A phenylalanine on a helix of large ribosomal subunit protein uL22 lay at the centre of the site examined here, with methionine and tyrosine on one side and a basic loop on the other. The binder was a nanobody. All structures and effects on binding came from computation, not from experiment.

Target sequence: MSKVLIVAKGMGLKSTPSKLNLVADLIRGKDVSVAMMYLKFCRKKSAGYISKVLKSAVANAQANYNIDLDNLYVKEVLVGKSFSLRRIHARARGKACRVYKHYGNVIIKLFERI

Starting nanobody: QVQLVESGGGLVQAGGSLRLSCAASGFLGSNNLWHWYRQAPGKEREWVAAILTGDGSTHYADSVKGRFTISRDNAKNTVYLQMNSLKPEDTAVYYCNVLIQRDDGGIDDYWGQGTQVTVSS

Here is the predicted structure of the unmutated complex.
Amino acid sequence: MSKVLIVAKGMGLKSTPSKLNLVADLIRGKDVSVAMMYLKFCRKKSAGYISKVLKSAVANAQANYNIDLDNLYVKEVLVGKSFSLRRIHARARGKACRVYKHYGNVIIKLFERI
Amino acid sequence: QVQLVESGGGLVQAGGSLRLSCAASGFLGSNNLWHWYRQAPGKEREWVAAILTGDGSTHYADSVKGRFTISRDNAKNTVYLQMNSLKPEDTAVYYCNVLIQRDDGGIDDYWGQGTQVTVSS
């Protein structure tokens, strides 16, 4: 018997994969309502990004499958590298320097609790 | 350093009520996430309830929803678990846990020693 799997993705989030993963660890395996509490508790910028992805997954579950939020739990949170923007700041005399801006991806998978 | 001390456990008949307390010593700050967990003999520790002190929001495990209420005394750094309509299945050691977010972004995790709750039929 297949459970309903709900997936939402946040791509190109302006946070490093390691910062995203620290916040992701707080919600792995938790009921969605509890996960939302942890994201409110966490004052990191990455918590805001992950909260938006989680809310998108919940909205998908409600819209597409009529699943109540209270019946959802966080099955997986996958964190990966998206891209890095290389910026060259040539304002220093005679030397260019590189500034890296790192972007990460988050994929949240929810299952319905039976 | 923070220490948590649970109290209020005991023996009660099915259908009865108990109120557990968890008192914290030391500095907690204003942003804490409190939990109650329980562990019955031979079983894994089970989450029961949570309260976030910032907005007062609460959440409960399905097995206790409608029977248990988590609350906080704003003046005392103390969290309570009001347990009504107790069942023999609620028999366990109940543990208090608090998460504290430090200014540097780290999270400190503190546990109490537990208090026994026994519900007789």
């Amino acid at each position: 018997m297949s459970k309903v799997l709900i997936v939402a993705k946040g791509m190109g989030l302006k946070s490093t994969p390691s910062k995203l993963n620290l916040v992701a660890d707080l919600i792995r395996g938790k009921d969605v309502s509890v996960a939302m509490m942890y994201l409110k508790f966490c004052r990191k910028k990455s918590a805001g990004y992950i909260s938006k992805v989680l809310k998108s997954a919940v909205a998908n579950a409600q819209a597409n499958y009529n699943i109540d939020l209270d019946n959802l739990y966080v099955k997986e949170v996958l964190v990966g590298k998206s891209f890095s923007l290389r910026r060259i700041h040539a304002r220093a005399r005679g030397k260019a320097c590189r500034v890296y801006k790192h972007y990460g991806n988050v994929i949240i998978k929810l299952f319905e609790r039976i | 350093q923070v220490q948590l001390v649970e109290s209020g456990g005991g023996l009660v008949q099915a259908g009865g009520s108990l109120r557990l307390s968890c008192a914290a010593s030391g500095f907690l700050g204003s942003n804490n996430l409190w939990h109650w967990y329980r562990q019955a003999p031979g079983k894994e520790r089970e989450w029961v309830a949570a309260i976030l002190t910032g907005d007062g929001s609460t959440h409960y495990a399905d097995s206790v929803k409608g029977r248990f209420t988590i609350s906080r005394d704003n003046a005392k750094n103390t969290v309570y678990l009001q347990m009504n309509s107790l069942k023999p299945e609620d028999t366990a050691v109940y543990y208090c846990n608090v998460l504290i977010q430090r200014d540097d972004g780290g999270i400190d995790d503190y546990w109490g020693q537990g208090t026994q709750v026994t519900v007789s039929s």

Numbering runs sequentially along each chain, not by an antibody scheme. In the starting model, the target's Phe41 was surrounded by the nanobody's Asn31 and Leu33 (CDR1), Leu52 (CDR2), and Leu99, Gln101 and Ile107 (CDR3). Nanobody His35 hydrogen-bonded to target Tyr38, while Asp55 and Lys65 formed salt bridges to the target's Lys40 and Asp70, respectively. Every substitution was made in the parent sequence, meaning the best nanobody up to that point.

## Variant 1

Asparagine 32 to tryptophan, serine 57 to phenylalanine, histidine 59 to leucine and glutamine 101 to aspartate were together predicted to destabilize the complex severely. Gln101 had hydrogen-bonded to the backbone of target Arg43, which a shorter aspartate might not reach, and the new aromatic rings replaced small residues at the rim. No reliable binding geometry emerged, so the cause remained uncertain.

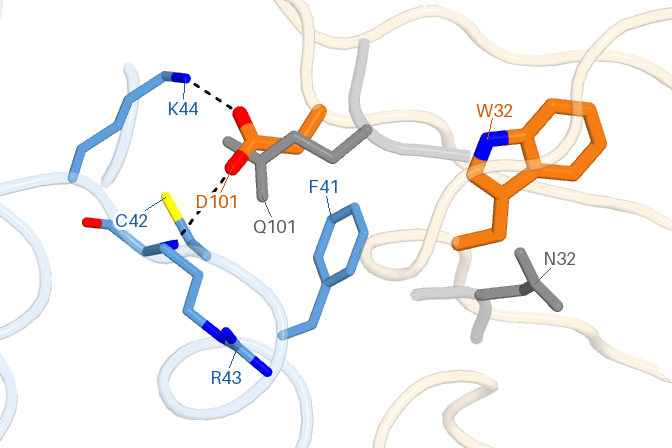
Glutamine 101 to aspartate and asparagine 32 to tryptophan near target Phe41 and Arg43, with old side chains gray, new ones orange and target residues blue. In every panel, a dashed line is a polar contact in that particular model; the description keeps to bonds found in a majority of the models.

## Variant 2

With leucine 33 to phenylalanine, glutamine 101 to glutamate and aspartate 109 to lysine, the nanobody was predicted to bind far more weakly. It could not be placed with confidence. Leu33 had nestled among target Met37, Tyr38 and Phe41, where a rigid ring may have been too bulky.

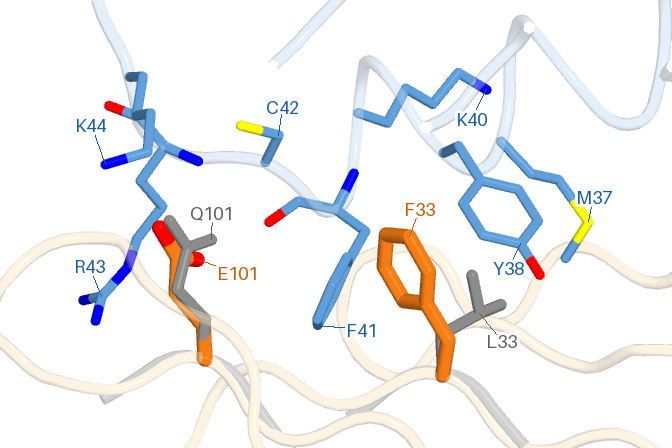
Glutamine 101 to glutamate and leucine 33 to phenylalanine, overlaid on the parent pose near target Met37, Tyr38, Phe41 and Arg43.

## Variant 3

Leucine 52 to tryptophan, histidine 59 to isoleucine and leucine 99 to methionine left predicted stability essentially unchanged. Trp52 added target Met37 to its neighbours, Ile59 shifted from target Ser33 to Val34, and Met99 still met target Tyr38 and Phe41. Loss of the nanobody's Ala50 packing and Lys65 salt bridge may have offset any gain, and the parent sequence was retained.

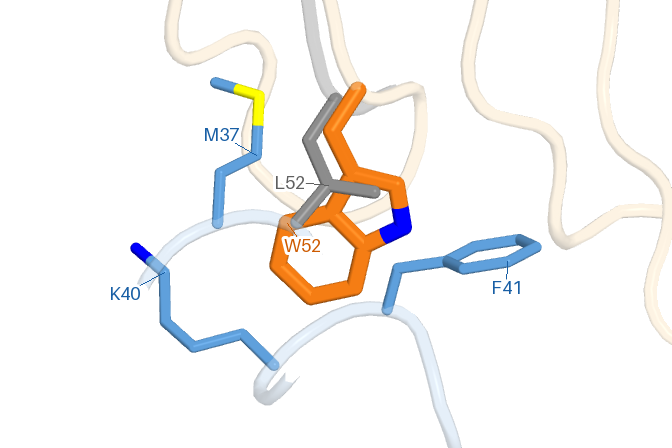
Leucine 52 to tryptophan beside target Met37, Lys40 and Phe41.

## Variant 4

Leucine 33 to arginine, leucine 99 to glycine and aspartate 103 to glycine were predicted to destabilize the complex greatly. Both leucines had covered target Tyr38 and Phe41. Although the model was too uncertain to interpret, a charge at one position and a cavity at the other would probably suit these rings poorly.

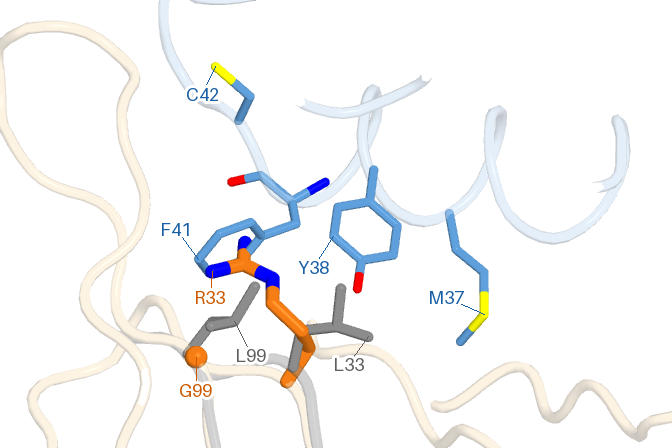
Leucine 33 to arginine and leucine 99 to glycine, superimposed on the parent pose by target Met37, Tyr38 and Phe41.

## Variant 5

This variant combined leucine 99 to valine, isoleucine 100 to valine, aspartate 103 to glutamate and isoleucine 107 to leucine, and was predicted to bind much more weakly. In the parent CDR3, Leu99 and Ile107 had pressed against target Phe41, whereas Ile100 and Asp103 only grazed the target. No dependable structure was obtained, and the old contacts did not explain so large a loss.

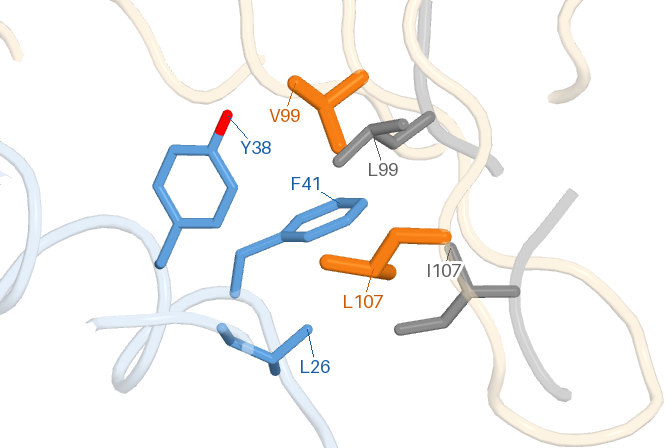
Isoleucine 107 to leucine and leucine 99 to valine near target Leu26, Tyr38 and Phe41.

## Variant 6

Asparagine 31 to aspartate, isoleucine 100 to threonine, aspartate 103 to serine and glycine 105 to serine were predicted to destabilize the complex. Asp31 formed a salt bridge with target Arg43 but gave up both the packing on target Phe41 and the hydrogen bond to its backbone. The nanobody's Lys65 salt bridge also disappeared. The new ion pair may have been poor compensation.

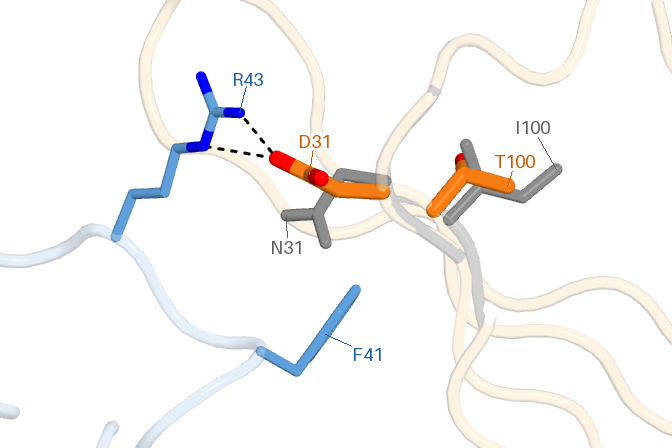
Asparagine 31 to aspartate and isoleucine 100 to threonine beside target Phe41 and Arg43.

## Variant 7

Carrying only leucine 99 to valine, the nanobody was predicted to bind more weakly. Valine still touched target Tyr38 and Phe41, and nanobody Ser57 gained a hydrogen bond to target Lys40. However, the nanobody lost its His35 hydrogen bond and Lys65 salt bridge, suggesting that the shorter side chain altered how its neighbours sat on the helix.

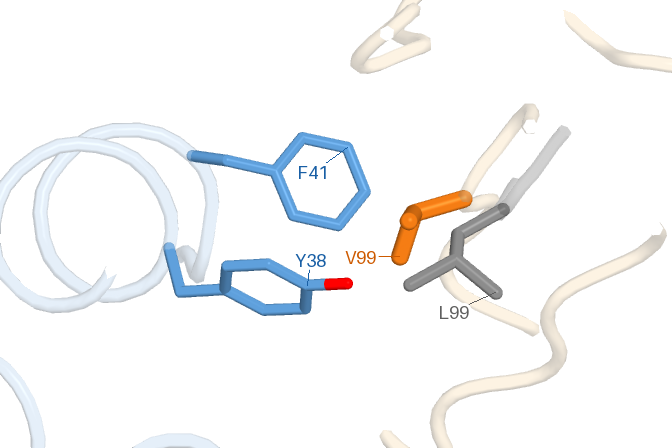
Leucine 99 to valine against target Tyr38 and Phe41.

## Variant 8

Asparagine 32 to threonine, leucine 33 to tyrosine, histidine 35 to leucine and isoleucine 51 to leucine brought a large predicted destabilization. The binding mode was unresolved. Leu35 could not hydrogen-bond to target Tyr38 as histidine had, and Tyr33 may have crowded the helix, consistent with the other enlargements of Leu33.

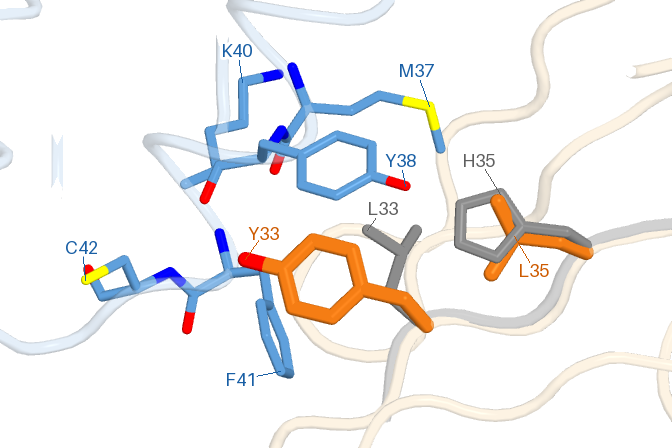
Leucine 33 to tyrosine and histidine 35 to leucine, overlaid on the parent pose near target Met37, Tyr38 and Phe41.

## Variant 9

Isoleucine 51 to lysine, leucine 52 to isoleucine and glycine 105 to proline gave a variant predicted to bind more weakly. Ile52 kept leucine's partners and added target Met37, and nanobody Ser57 hydrogen-bonded to target Lys40. Pro105, however, lost the backbone hydrogen bond to target Lys44, perhaps because its ring restricted the CDR3 turn.

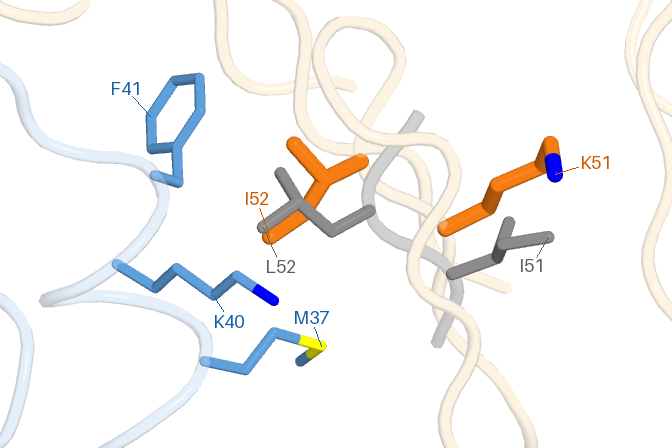
Leucine 52 to isoleucine and isoleucine 51 to lysine near target Met37, Lys40 and Phe41.

## Variant 10

Leucine 52 to arginine, aspartate 55 to threonine and leucine 99 to isoleucine were predicted to destabilize the complex sharply. The substitutions removed the acidic partner of target Lys40 and put a positive charge where Leu52 had rested against it. Repulsion was plausible, but there was no trustworthy structure to confirm it.

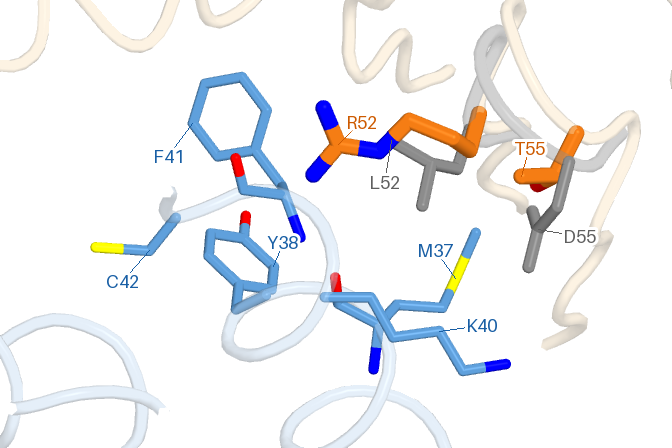
Leucine 52 to arginine and aspartate 55 to threonine, placed on the parent pose beside target Lys40 and Phe41.

## Variant 11

After the single substitution of leucine 99 to proline, predicted binding was far weaker. No convincing arrangement of the complex was found. Proline lacks both leucine's reach toward target Tyr38 and Phe41 and a backbone NH, so it may also have distorted the base of CDR3.

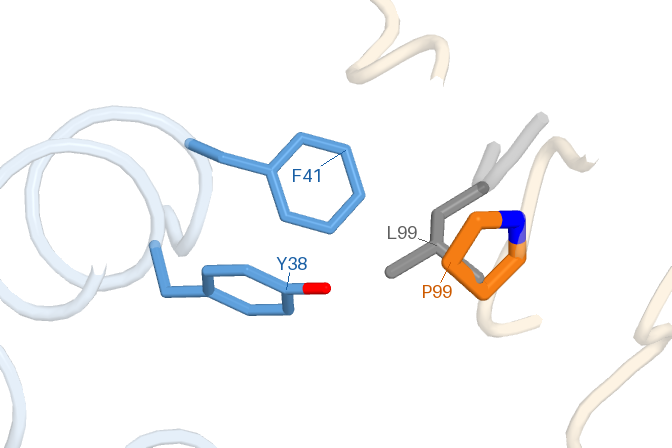
Leucine 99 to proline, superimposed on the parent pose by target Tyr38 and Phe41.

## Variant 12

Histidine 35 to leucine, leucine 99 to valine and isoleucine 107 to leucine were predicted to stabilize the complex, and this variant became the parent sequence. Leu35 left target Tyr38 for Val34, while Leu107 reached target Tyr38 in addition to Leu26 and Phe41. Val99 stayed on both rings, and the backbone hydrogen bond to target Lys44 passed from nanobody Gly105 to Asp104.

Val99 had been unfavourable alone, and both leucines had appeared in unfavourable combinations. The gain therefore probably reflected joint repacking of the nonpolar surface.

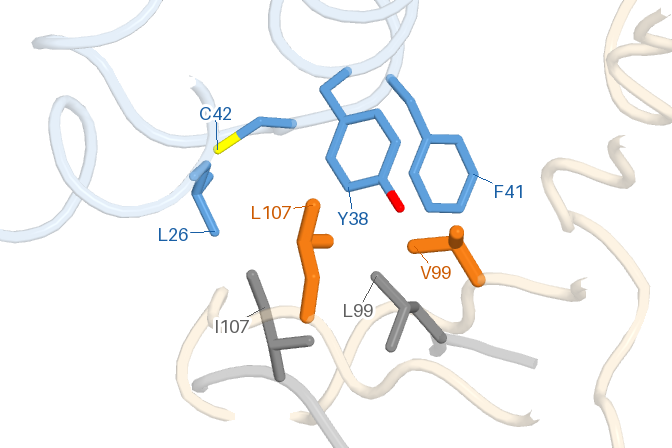
Isoleucine 107 to leucine and leucine 99 to valine among target Leu26, Tyr38, Phe41 and Cys42.

## Variant 13

With tryptophan 34 to tyrosine, leucine 35 to histidine, isoleucine 100 to valine and aspartate 103 to glutamate, the nanobody was predicted to bind far more weakly. His35 returned from target Val34 to Tyr38 without recovering its hydrogen bond, and framework Trp47 lost contact with target Met37. An unsatisfied polar ring may have been costly. The other substituted residues made little or no target contact, although indirect effects remained possible.

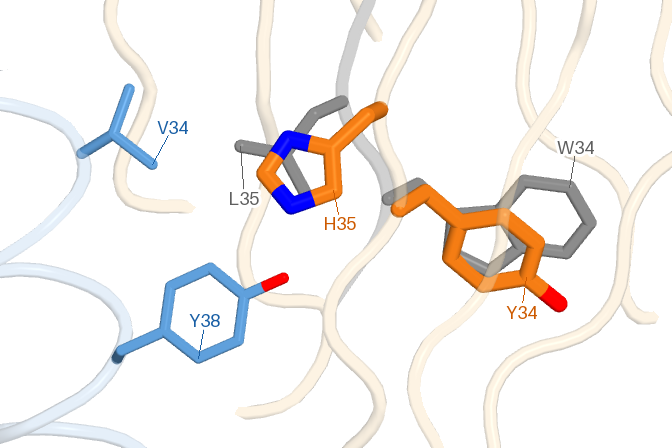
Leucine 35 to histidine and tryptophan 34 to tyrosine, shown with target Val34 and Tyr38.

## Variant 14

Glutamine 101 to arginine, on its own, was predicted to stabilize the complex and was carried forward. Like glutamine, arginine lay against target Phe41 and Arg43, but it also hydrogen-bonded to the Phe41 backbone. That bond, made by a longer side chain rich in donors, apparently outweighed the nearby positive charge of Arg43 and the loss of the bond between nanobody Asp104 and target Lys44.

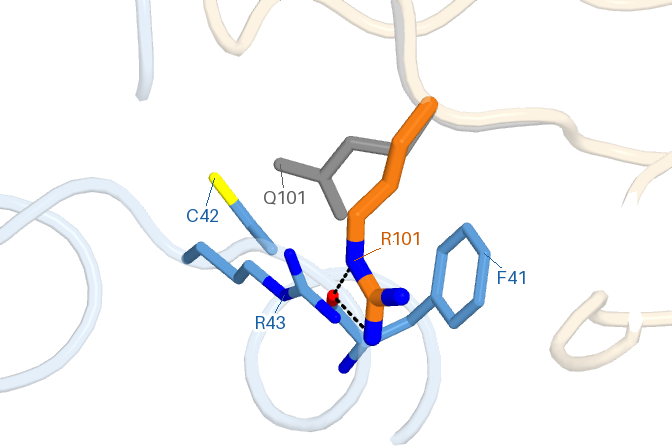
Glutamine 101 to arginine beside target Phe41, Cys42 and Arg43.

## Variant 15

Asparagine 32 to valine, leucine 35 to phenylalanine and serine 57 to glutamate produced a variant expected to bind more weakly. Phe35 spread across target Val34, Met37 and Tyr38, and Glu57 took over the salt bridge to target Lys40 from nanobody Asp55. A hydrogen bond from nanobody Asp109 to target Tyr38 was lost, possibly displaced by the larger ring.

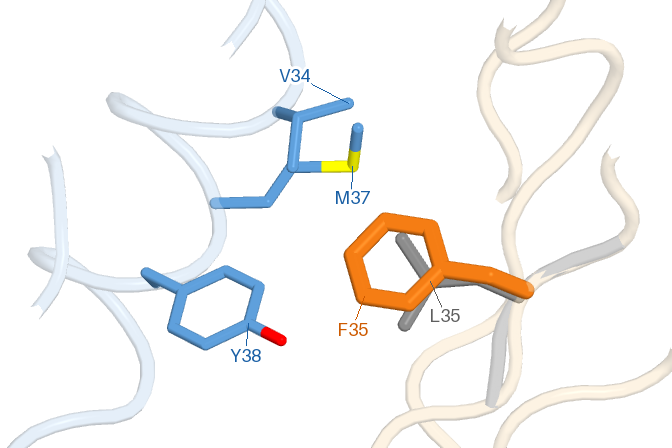
Leucine 35 to phenylalanine against target Val34, Met37 and Tyr38.

## Variant 16

Alanine 50 to aspartate, leucine 107 to tyrosine and aspartate 109 to asparagine were predicted to destabilize the complex heavily. With no credible model, only the parent offered clues. Asp50 would bring a charge against target Met37, Tyr107 might crowd target Leu26 and Phe41, and Asn109 might accept a hydrogen bond from target Tyr38 less well.

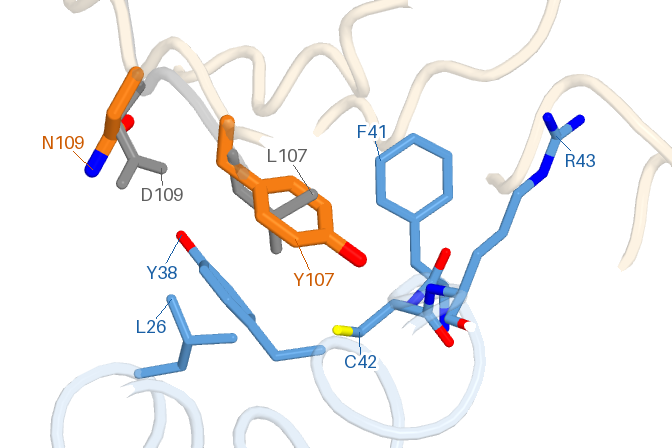
Leucine 107 to tyrosine and aspartate 109 to asparagine, overlaid on the parent pose near target Leu26, Tyr38 and Phe41.

## Variant 17

A variant with glycine 29 to serine, tryptophan 34 to phenylalanine, alanine 50 to tyrosine and isoleucine 100 to valine was predicted to bind more tightly, and all four were kept. Ala50 had touched only target Met37, whereas Tyr50 also covered Val34. Nanobody His59 gained a hydrogen bond to target Ser33, although the Asp55 salt bridge to target Lys40 was lost. The other substituted residues scarcely met the target, if at all, making tyrosine's broader packing a likely but unisolated contributor.

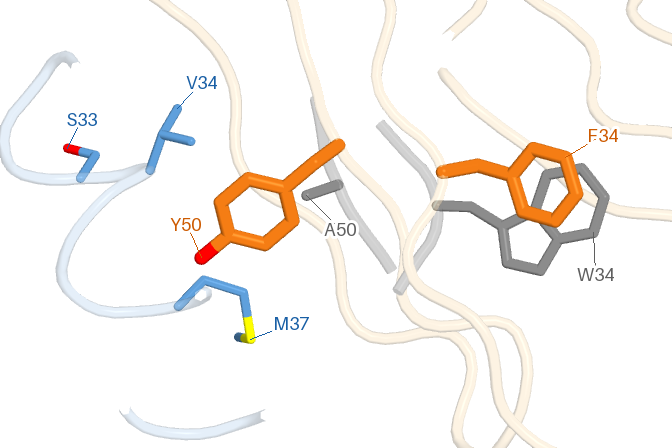
Alanine 50 to tyrosine and tryptophan 34 to phenylalanine, shown with target Ser33, Val34 and Met37.

## What the predictions favoured

Variant 17 was the best design overall, predicted to bind far more tightly than the starting nanobody, with a confidently modelled interface. It had accumulated Ser29, Phe34, Leu35, Tyr50, Val99, Val100, Arg101 and Leu107.

Final nanobody: QVQLVESGGGLVQAGGSLRLSCAASGFLSSNNLFLWYRQAPGKEREWVAYILTGDGSTHYADSVKGRFTISRDNAKNTVYLQMNSLKPEDTAVYYCNVVVRRDDGGLDDYWGQGTQVTVSS

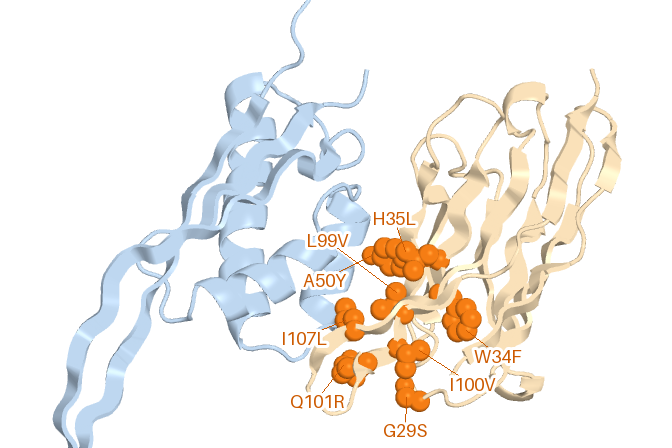
The final complex, with the target pale blue, the nanobody pale orange and side chains that differ from the start as orange spheres.

The predictions favoured an aliphatic cradle around the target's Tyr38 and Phe41, built from nanobody Leu33 and the combination of Leu35, Val99 and Leu107. Beside it, nanobody Trp47, Tyr50 and Leu52 provided broad nonpolar cover for target Val34 and Met37. Polar groups suited the edge: a long hydrogen-bond donor at nanobody position 101 for the target's Phe41 backbone, and aspartates at 104 and 109 for target Lys44 and Tyr38.

The predictions disfavoured proline at nanobody position 99, and valine there without accompanying substitutions. Less certainly, because they were tested only in combinations, they argued against aromatic or charged residues at 33, glycine at 99, charges at 50 or 52, proline at 105, and bulky rings at 35 or 107. New salt bridges at the rim did not rescue variants that gave up hydrogen bonds to the target's Tyr38 or Phe41.